# Shaping a nanobody against a DUF4177 protein

The target is a bacterial protein containing a DUF4177 domain. The binding site covers a face of its β-sheet and the strand along the sheet's edge, with neighbouring loop and helix residues. The binder is a 125-residue nanobody, numbered sequentially along its chain rather than by an antibody scheme.

Target sequence: MATKYKVISDWLCLTTQQKARKIERHLNRLSAEGWEFVALDAVMFFGNDVGFYLILKRSFSENPNPSG

Starting nanobody: QVQLVETGGGLVQAGGSLRLSCAASGRTFSIALWAWFRQAPGTEREFVALIVFRGLTVYADSVKGRFVISRDNDKNMAYLQMNSLKSEDTAIYYCGASPSRDPIVEFDVDELDYWGQGTQVTVSS

The two are predicted to dock like this:
Amino acid sequence: MATKYKVISDWLCLTTQQKARKIERHLNRLSAEGWEFVALDAVMFFGNDVGFYLILKRSFSENPNPSG
Amino acid sequence: QVQLVETGGGLVQAGGSLRLSCAASGRTFSIALWAWFRQAPGTEREFVALIVFRGLTVYADSVKGRFVISRDNDKNMAYLQMNSLKSEDTAIYYCGASPSRDPIVEFDVDELDYWGQGTQVTVSS
């Protein structure tokens, strides 16, 4: 029943390809732990895309007896 | 050191609206993320909404389309506009905050560094 949320903030992306690889690694790692993608947004510095915010959620409803 | 104070709670009729505020005191740093949680008697604390520095928002499904989180970075404040209130929205509402200066950080929203004392919202029929 409980849903938990996780935030990853990374402002140190040098290239678009590096940013994509970092996001993919987080998604792969966290999906294996039951986290589900919610949202992604850019981090800008002087008009340049330097990173991202990544938001995920995980529900703890796989327990057949949800006691909270 | 940050202190958070919630205001704006109270008694409201079902279908009504209420606006909560959360003020951060304690000098000189930005709030990276604000969140609202709520807890009714006999239940676990429940995520309501979050907002990051640039304004990205996330809502629990139970409040989507009815609640709006916002922030005022100049005043170090966050707000929760609650519309179309239902009796199941009755709870103590807590604001939480993560002041962050690290360019790379990972954290769980229910484990934020700072929390307020809570404000009661009661929705009557």

Every structure and outcome here is a computed prediction, untested by experiment. Each variant is made from the running best and compared with it, beginning with the starting nanobody. All mutations are in the binder.

## The sheet face and CDR3

The variant combining L50D and F107T is a much poorer predicted binder. In the starting design, CDR2's Leu50 rests on target Ile55, while CDR3's Phe107 lies against target Val7 and pairs with its backbone. The variant has no reliable modelled pose, so its contacts cannot be read. Placing a charge and a small polar group on a hydrophobic surface is plausibly costly, but their effects cannot be separated.

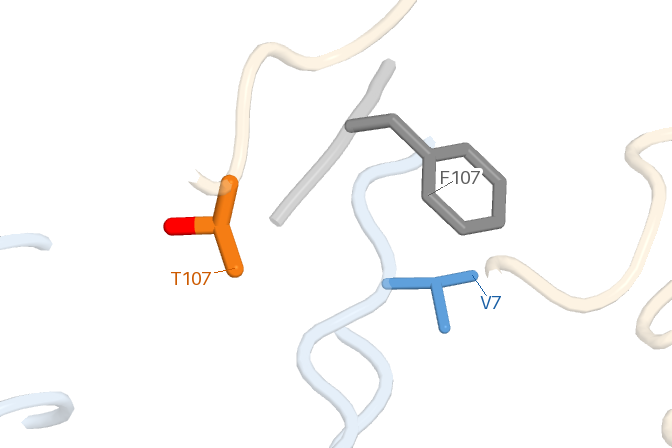
F107T near target Val7, with the variant superposed on the earlier design's pose and, as in every close-up, the old side chain gray, the new one orange and target residues blue. Dashes in these pictures mark polar contacts in a single prediction; the discussion ignores those that don't recur across predictions.

With D110F, the nanobody is expected to be a weaker binder. Asp110, in CDR3, forms a salt bridge with target Lys4, whereas phenylalanine only grazes target Thr3. The ring apparently offers little in return for the lost charge pair.

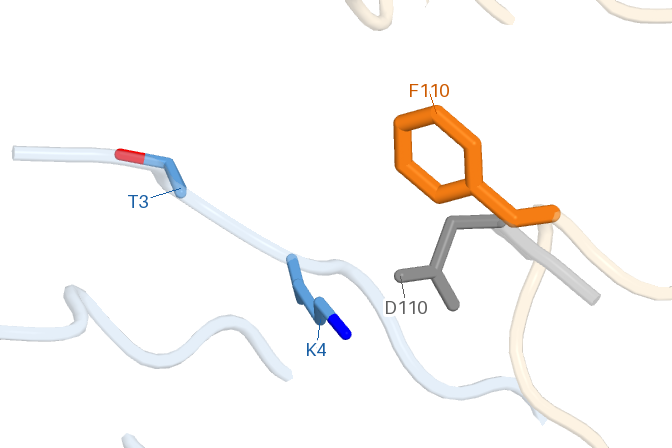
D110F beside target Thr3 and Lys4.

E106V also gives a poorer predicted binder. CDR3's Glu106 packs against target Lys6 and Ile8 and forms salt bridges with Lys6 and the helix residue Arg29. Valine preserves the packing but has no charge, which points to the carboxylate as the valuable part.

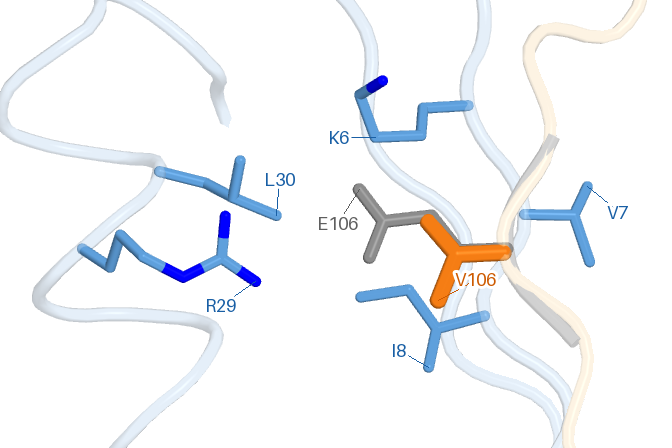
E106V among target Lys6, Ile8 and Arg29.

Pairing P103Q with E106I in CDR3 yields a variant expected to be a weaker binder. Gln103 still touches target Leu12 but lacks the backbone hydrogen bond that proline makes with target Trp11. Isoleucine, like valine, keeps the packing at position 106 and forfeits the salt bridges. Either loss could contribute.

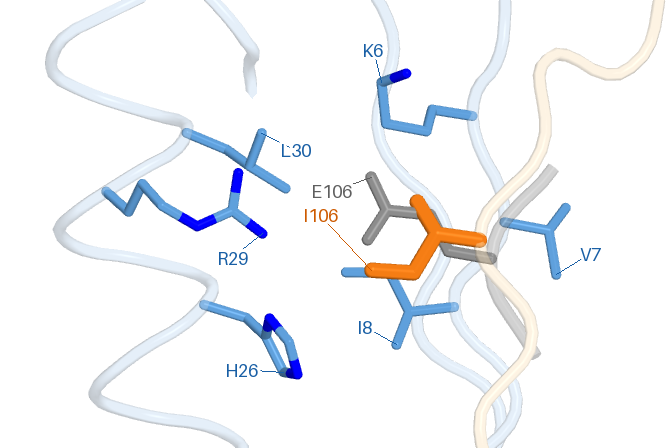
E106I among target Lys6, Ile8 and Arg29.

## CDR1 and the edge strand

The L33I and V52G variant is a poorer predicted binder. CDR1's Leu33 normally sits on target Val7, but isoleucine only brushes target Tyr53. In CDR2, Val52 packs against that tyrosine, while glycine makes just a glancing contact with target Asp41. Binder Ala32 gains contact with the tyrosine, evidently too little to compensate.

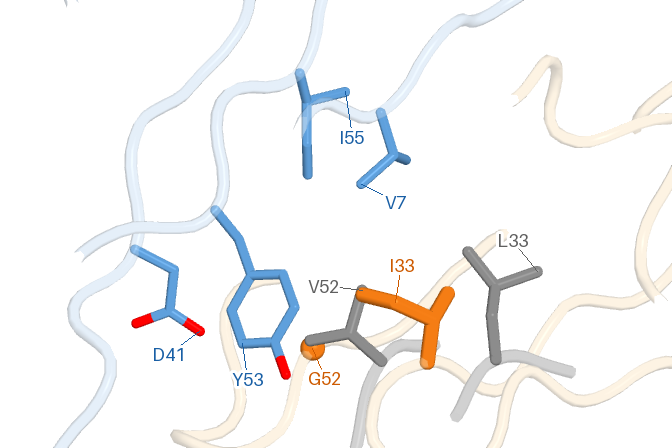
V52G and L33I near target Val7, Asp41 and Tyr53.

Together, I104F and V109T in CDR3 make a far poorer predicted binder. Ile104 contacts target Asp10 and Leu12, and phenylalanine retains only Asp10. Thr109 keeps valine's packing and backbone pairing with target Tyr5, and adds a hydrogen bond to that backbone. These modest changes do not clearly explain so large a drop.

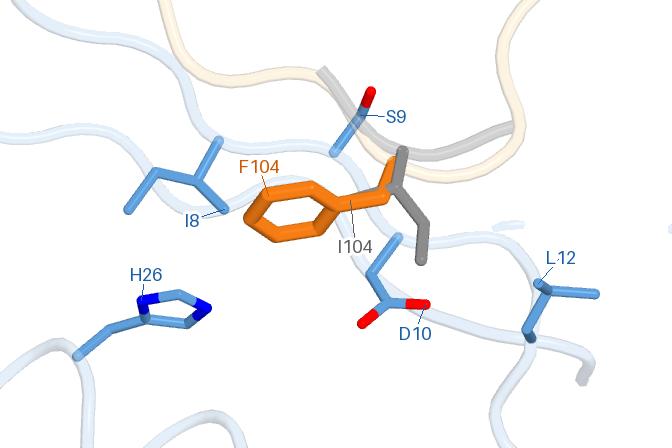
I104F near target Asp10 and Leu12.

The variant carrying A32D and V105N is a better predicted binder. In CDR1, Ala32 has no lasting target contact, whereas aspartate packs against target Tyr53 and hydrogen-bonds to it. In CDR3, Asn105 keeps valine's backbone pairing with target Ser9 and adds a side-chain hydrogen bond to it. Binder Arg54 loses its packing on target Ala42. Matching polar side chains to the target's hydroxyl groups probably helps, though neither mutation can be credited alone. Both are carried forward in the new running best.

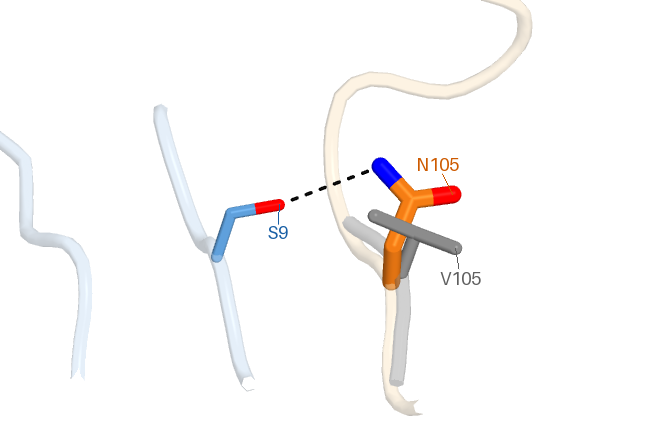
V105N beside target Ser9.

## The interface rim and the contact with Val7

V58I with D108Q leaves predicted binding about the same, and neither is kept. In CDR2, Ile58 covers target Tyr5, Val38 and Ile55, just as valine does. In CDR3, Gln108 trades aspartate's salt bridge with target Lys6 for contact with target Trp35. That bridge may be dispensable, perhaps because binder Glu106 also pairs with the lysine.

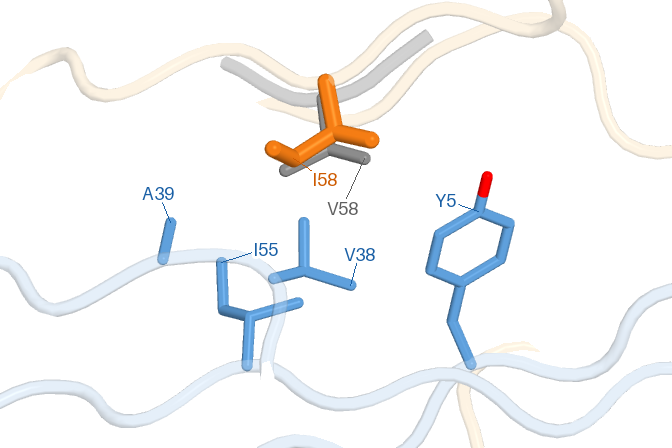
V58I against target Tyr5, Val38 and Ile55.

The D110L variant is expected to be a weaker binder. Leucine packs against target Lys4 but cannot reproduce aspartate's salt bridge. Taken with the phenylalanine result, this suggests that the position needs charge more than hydrophobic bulk.

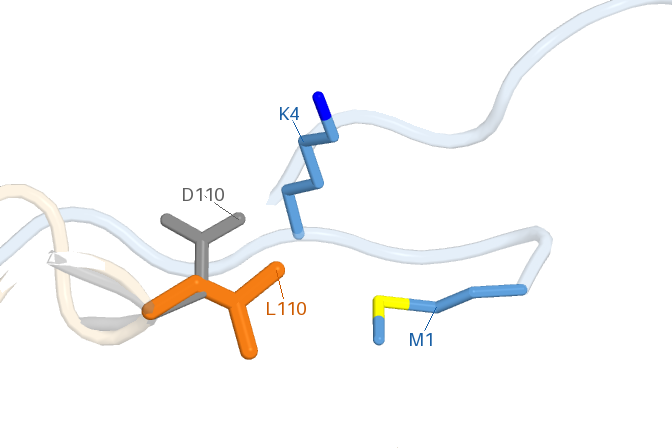
D110L beside target Lys4.

F107Y produces a much better predicted binder and becomes the running best. Tyrosine keeps phenylalanine's packing and backbone pairing with target Val7, and its hydroxyl shows no target hydrogen bond of its own. The gains lie elsewhere: binder Asp32 hydrogen-bonds to target Ser9, binder Leu50 reaches target Tyr5, and binder Phe53 meets target Trp11. Tyrosine may help the surrounding loops settle against the target, although the contacts do not reveal how.

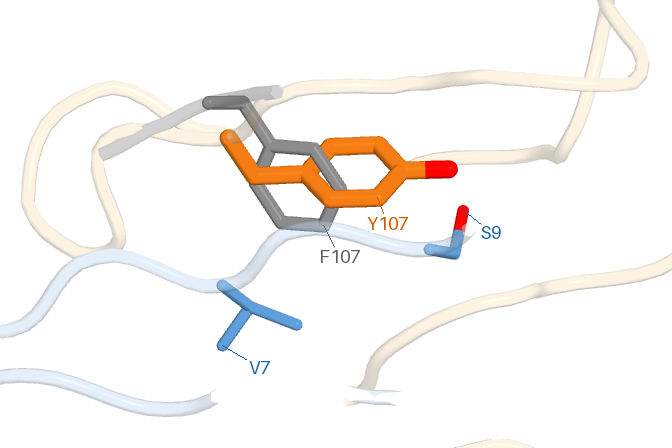
F107Y near target Val7 and Ser9.

## CDR1 and CDR2 across the sheet

With S30G and R54G, predicted binding is essentially unchanged, so the running best stands. Position 30 in CDR1 makes no persistent target contact as either serine or glycine. In the running best, CDR2's Arg54 hydrogen-bonds to the backbone of target Ala42 and packs against Ala42, Val43 and Tyr53, while glycine merely skims that tyrosine. Even an extensive set of contacts can apparently add little.

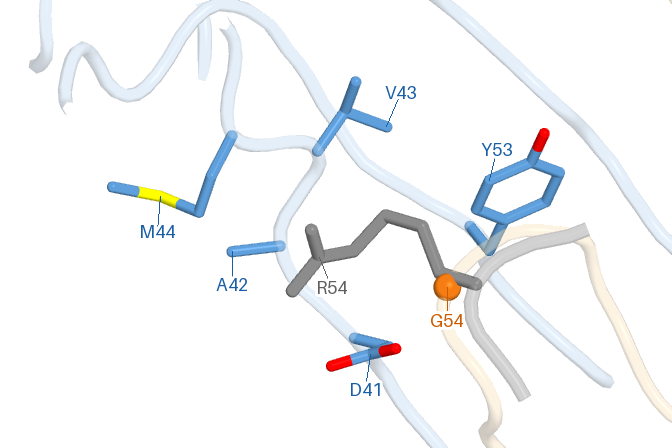
R54G near target Ala42, Val43 and Tyr53.

The CDR1 pair D32S and L33R is expected to be a far weaker binder. Serine loses aspartate's hydrogen bonds to target Ser9 and Tyr53, and arginine abandons leucine's contact with target Val7. Neither engages the target steadily. Binder Leu50, Val58 and Asn105 also shed contacts, suggesting that the disturbance spreads across the interface.

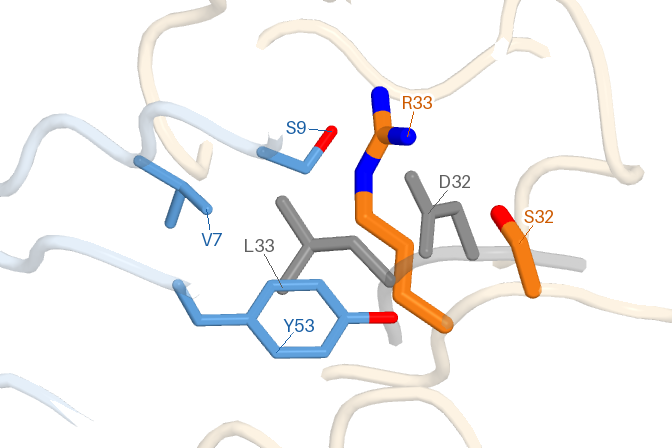
D32S and L33R near target Val7, Ser9 and Tyr53.

F53Y combined with Y107M makes a poorer predicted binder. The new CDR2 tyrosine keeps phenylalanine's contact with target Trp11 and also touches the target's Tyr53. Met107 retains the packing and backbone pairing with target Val7. However, binder Leu50 leaves target Tyr5, binder Arg54 leaves target Tyr53, and binder Asn105 loses its side-chain bond to target Ser9. Flexible methionine may support its neighbours less well than tyrosine, but F53Y could share responsibility.

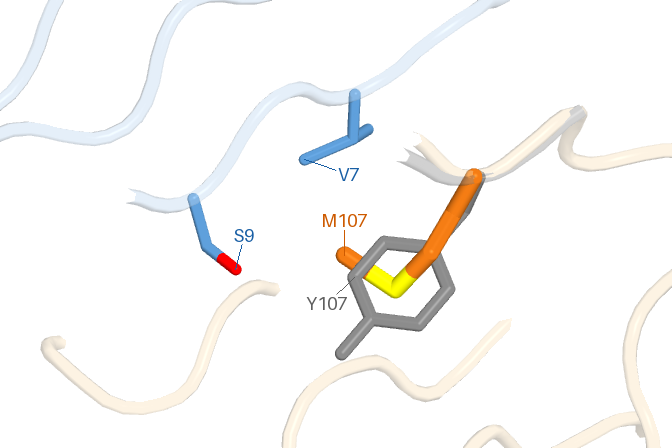
Y107M near target Val7 and Ser9.

On its own, L33Q gives a much poorer predicted binder. Glutamine loses leucine's hold on target Val7 and finds no stable replacement. Binder Asp32 also loses its bond to target Ser9, and binder Leu50 its contact with target Tyr5. Leucine thus seems to anchor the residues around it.

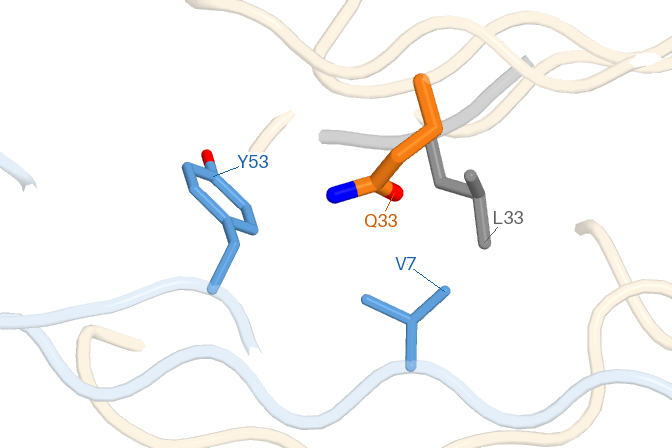
L33Q near target Val7 and Tyr53.

V58E is neither a better nor a poorer predicted binder, and is not carried forward. Glutamate keeps valine's contacts with target Tyr5 and Val38 but not Ile55, while binder Leu50 gains contact with target Val7. The position tolerates both isoleucine and glutamate, perhaps because a side chain here can pack while leaving its tip in solvent.

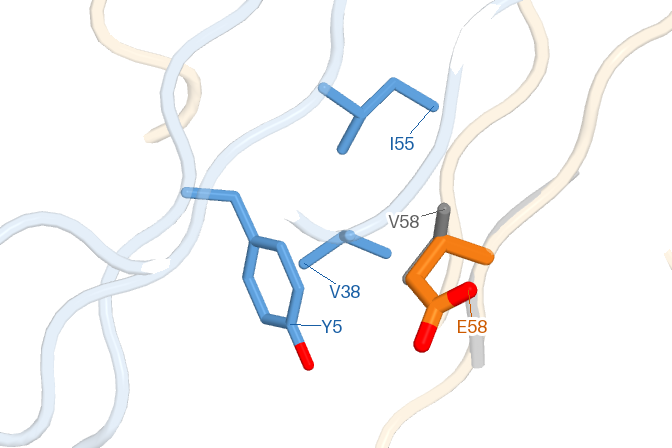
V58E near target Tyr5, Val38 and Ile55.

The L33E variant is expected to be a much weaker binder. Glutamate gives up leucine's packing on target Val7 and scarcely reaches target Tyr53, while binder Asp32 loses its contacts with both that tyrosine and Ser9. Repulsion between adjacent acids may contribute, but the common thread in every substitution at position 33 is lost contact with Val7.

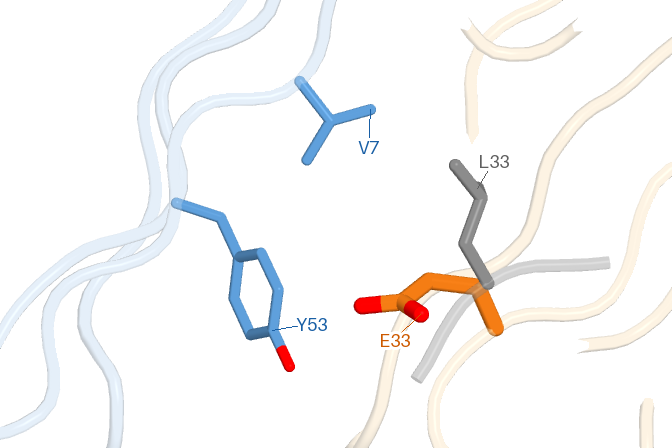
L33E near target Val7 and Tyr53.

## The interface as a whole

The best design overall carries A32D, V105N and F107Y. It is a far better predicted binder than the starting nanobody, and its interface is modelled with confidence.

Final nanobody: QVQLVETGGGLVQAGGSLRLSCAASGRTFSIDLWAWFRQAPGTEREFVALIVFRGLTVYADSVKGRFVISRDNDKNMAYLQMNSLKSEDTAIYYCGASPSRDPINEYDVDELDYWGQGTQVTVSS

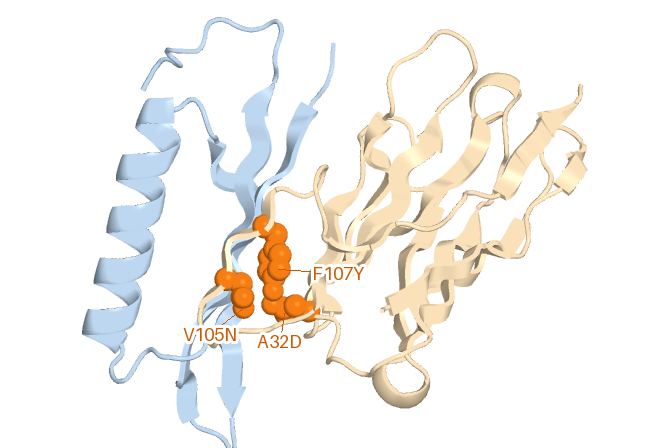
The final complex, with the target pale blue, the binder pale orange and side chains that differ from the start shown as orange spheres.

The predictions favor a binder whose CDR3 runs along the target's edge strand, with positions 103, 105, 107 and 109 pairing with the backbones of target Trp11, Ser9, Val7 and Tyr5. Over target Val7 they favor leucine at binder position 33 and tyrosine at 107, with Leu50 on the sheet nearby. Binder Asp32 and Asn105, introduced together, suit the hydroxyls of target Ser9 and Tyr53. Acids are preferred at binder position 106, facing target Lys6 and Arg29, and at 110, facing target Lys4.

Binder positions 30, 54, 58 and 108 appear more forgiving, though only 58 is tested alone. The clearest changes to avoid are polar or charged side chains at 33 and hydrophobic replacements for Glu106 or Asp110. Binder Leu50, Val52, Pro103, Ile104 and Val109 are also safer left in place, with the caution that their replacements lower predicted binding only in variants carrying another mutation.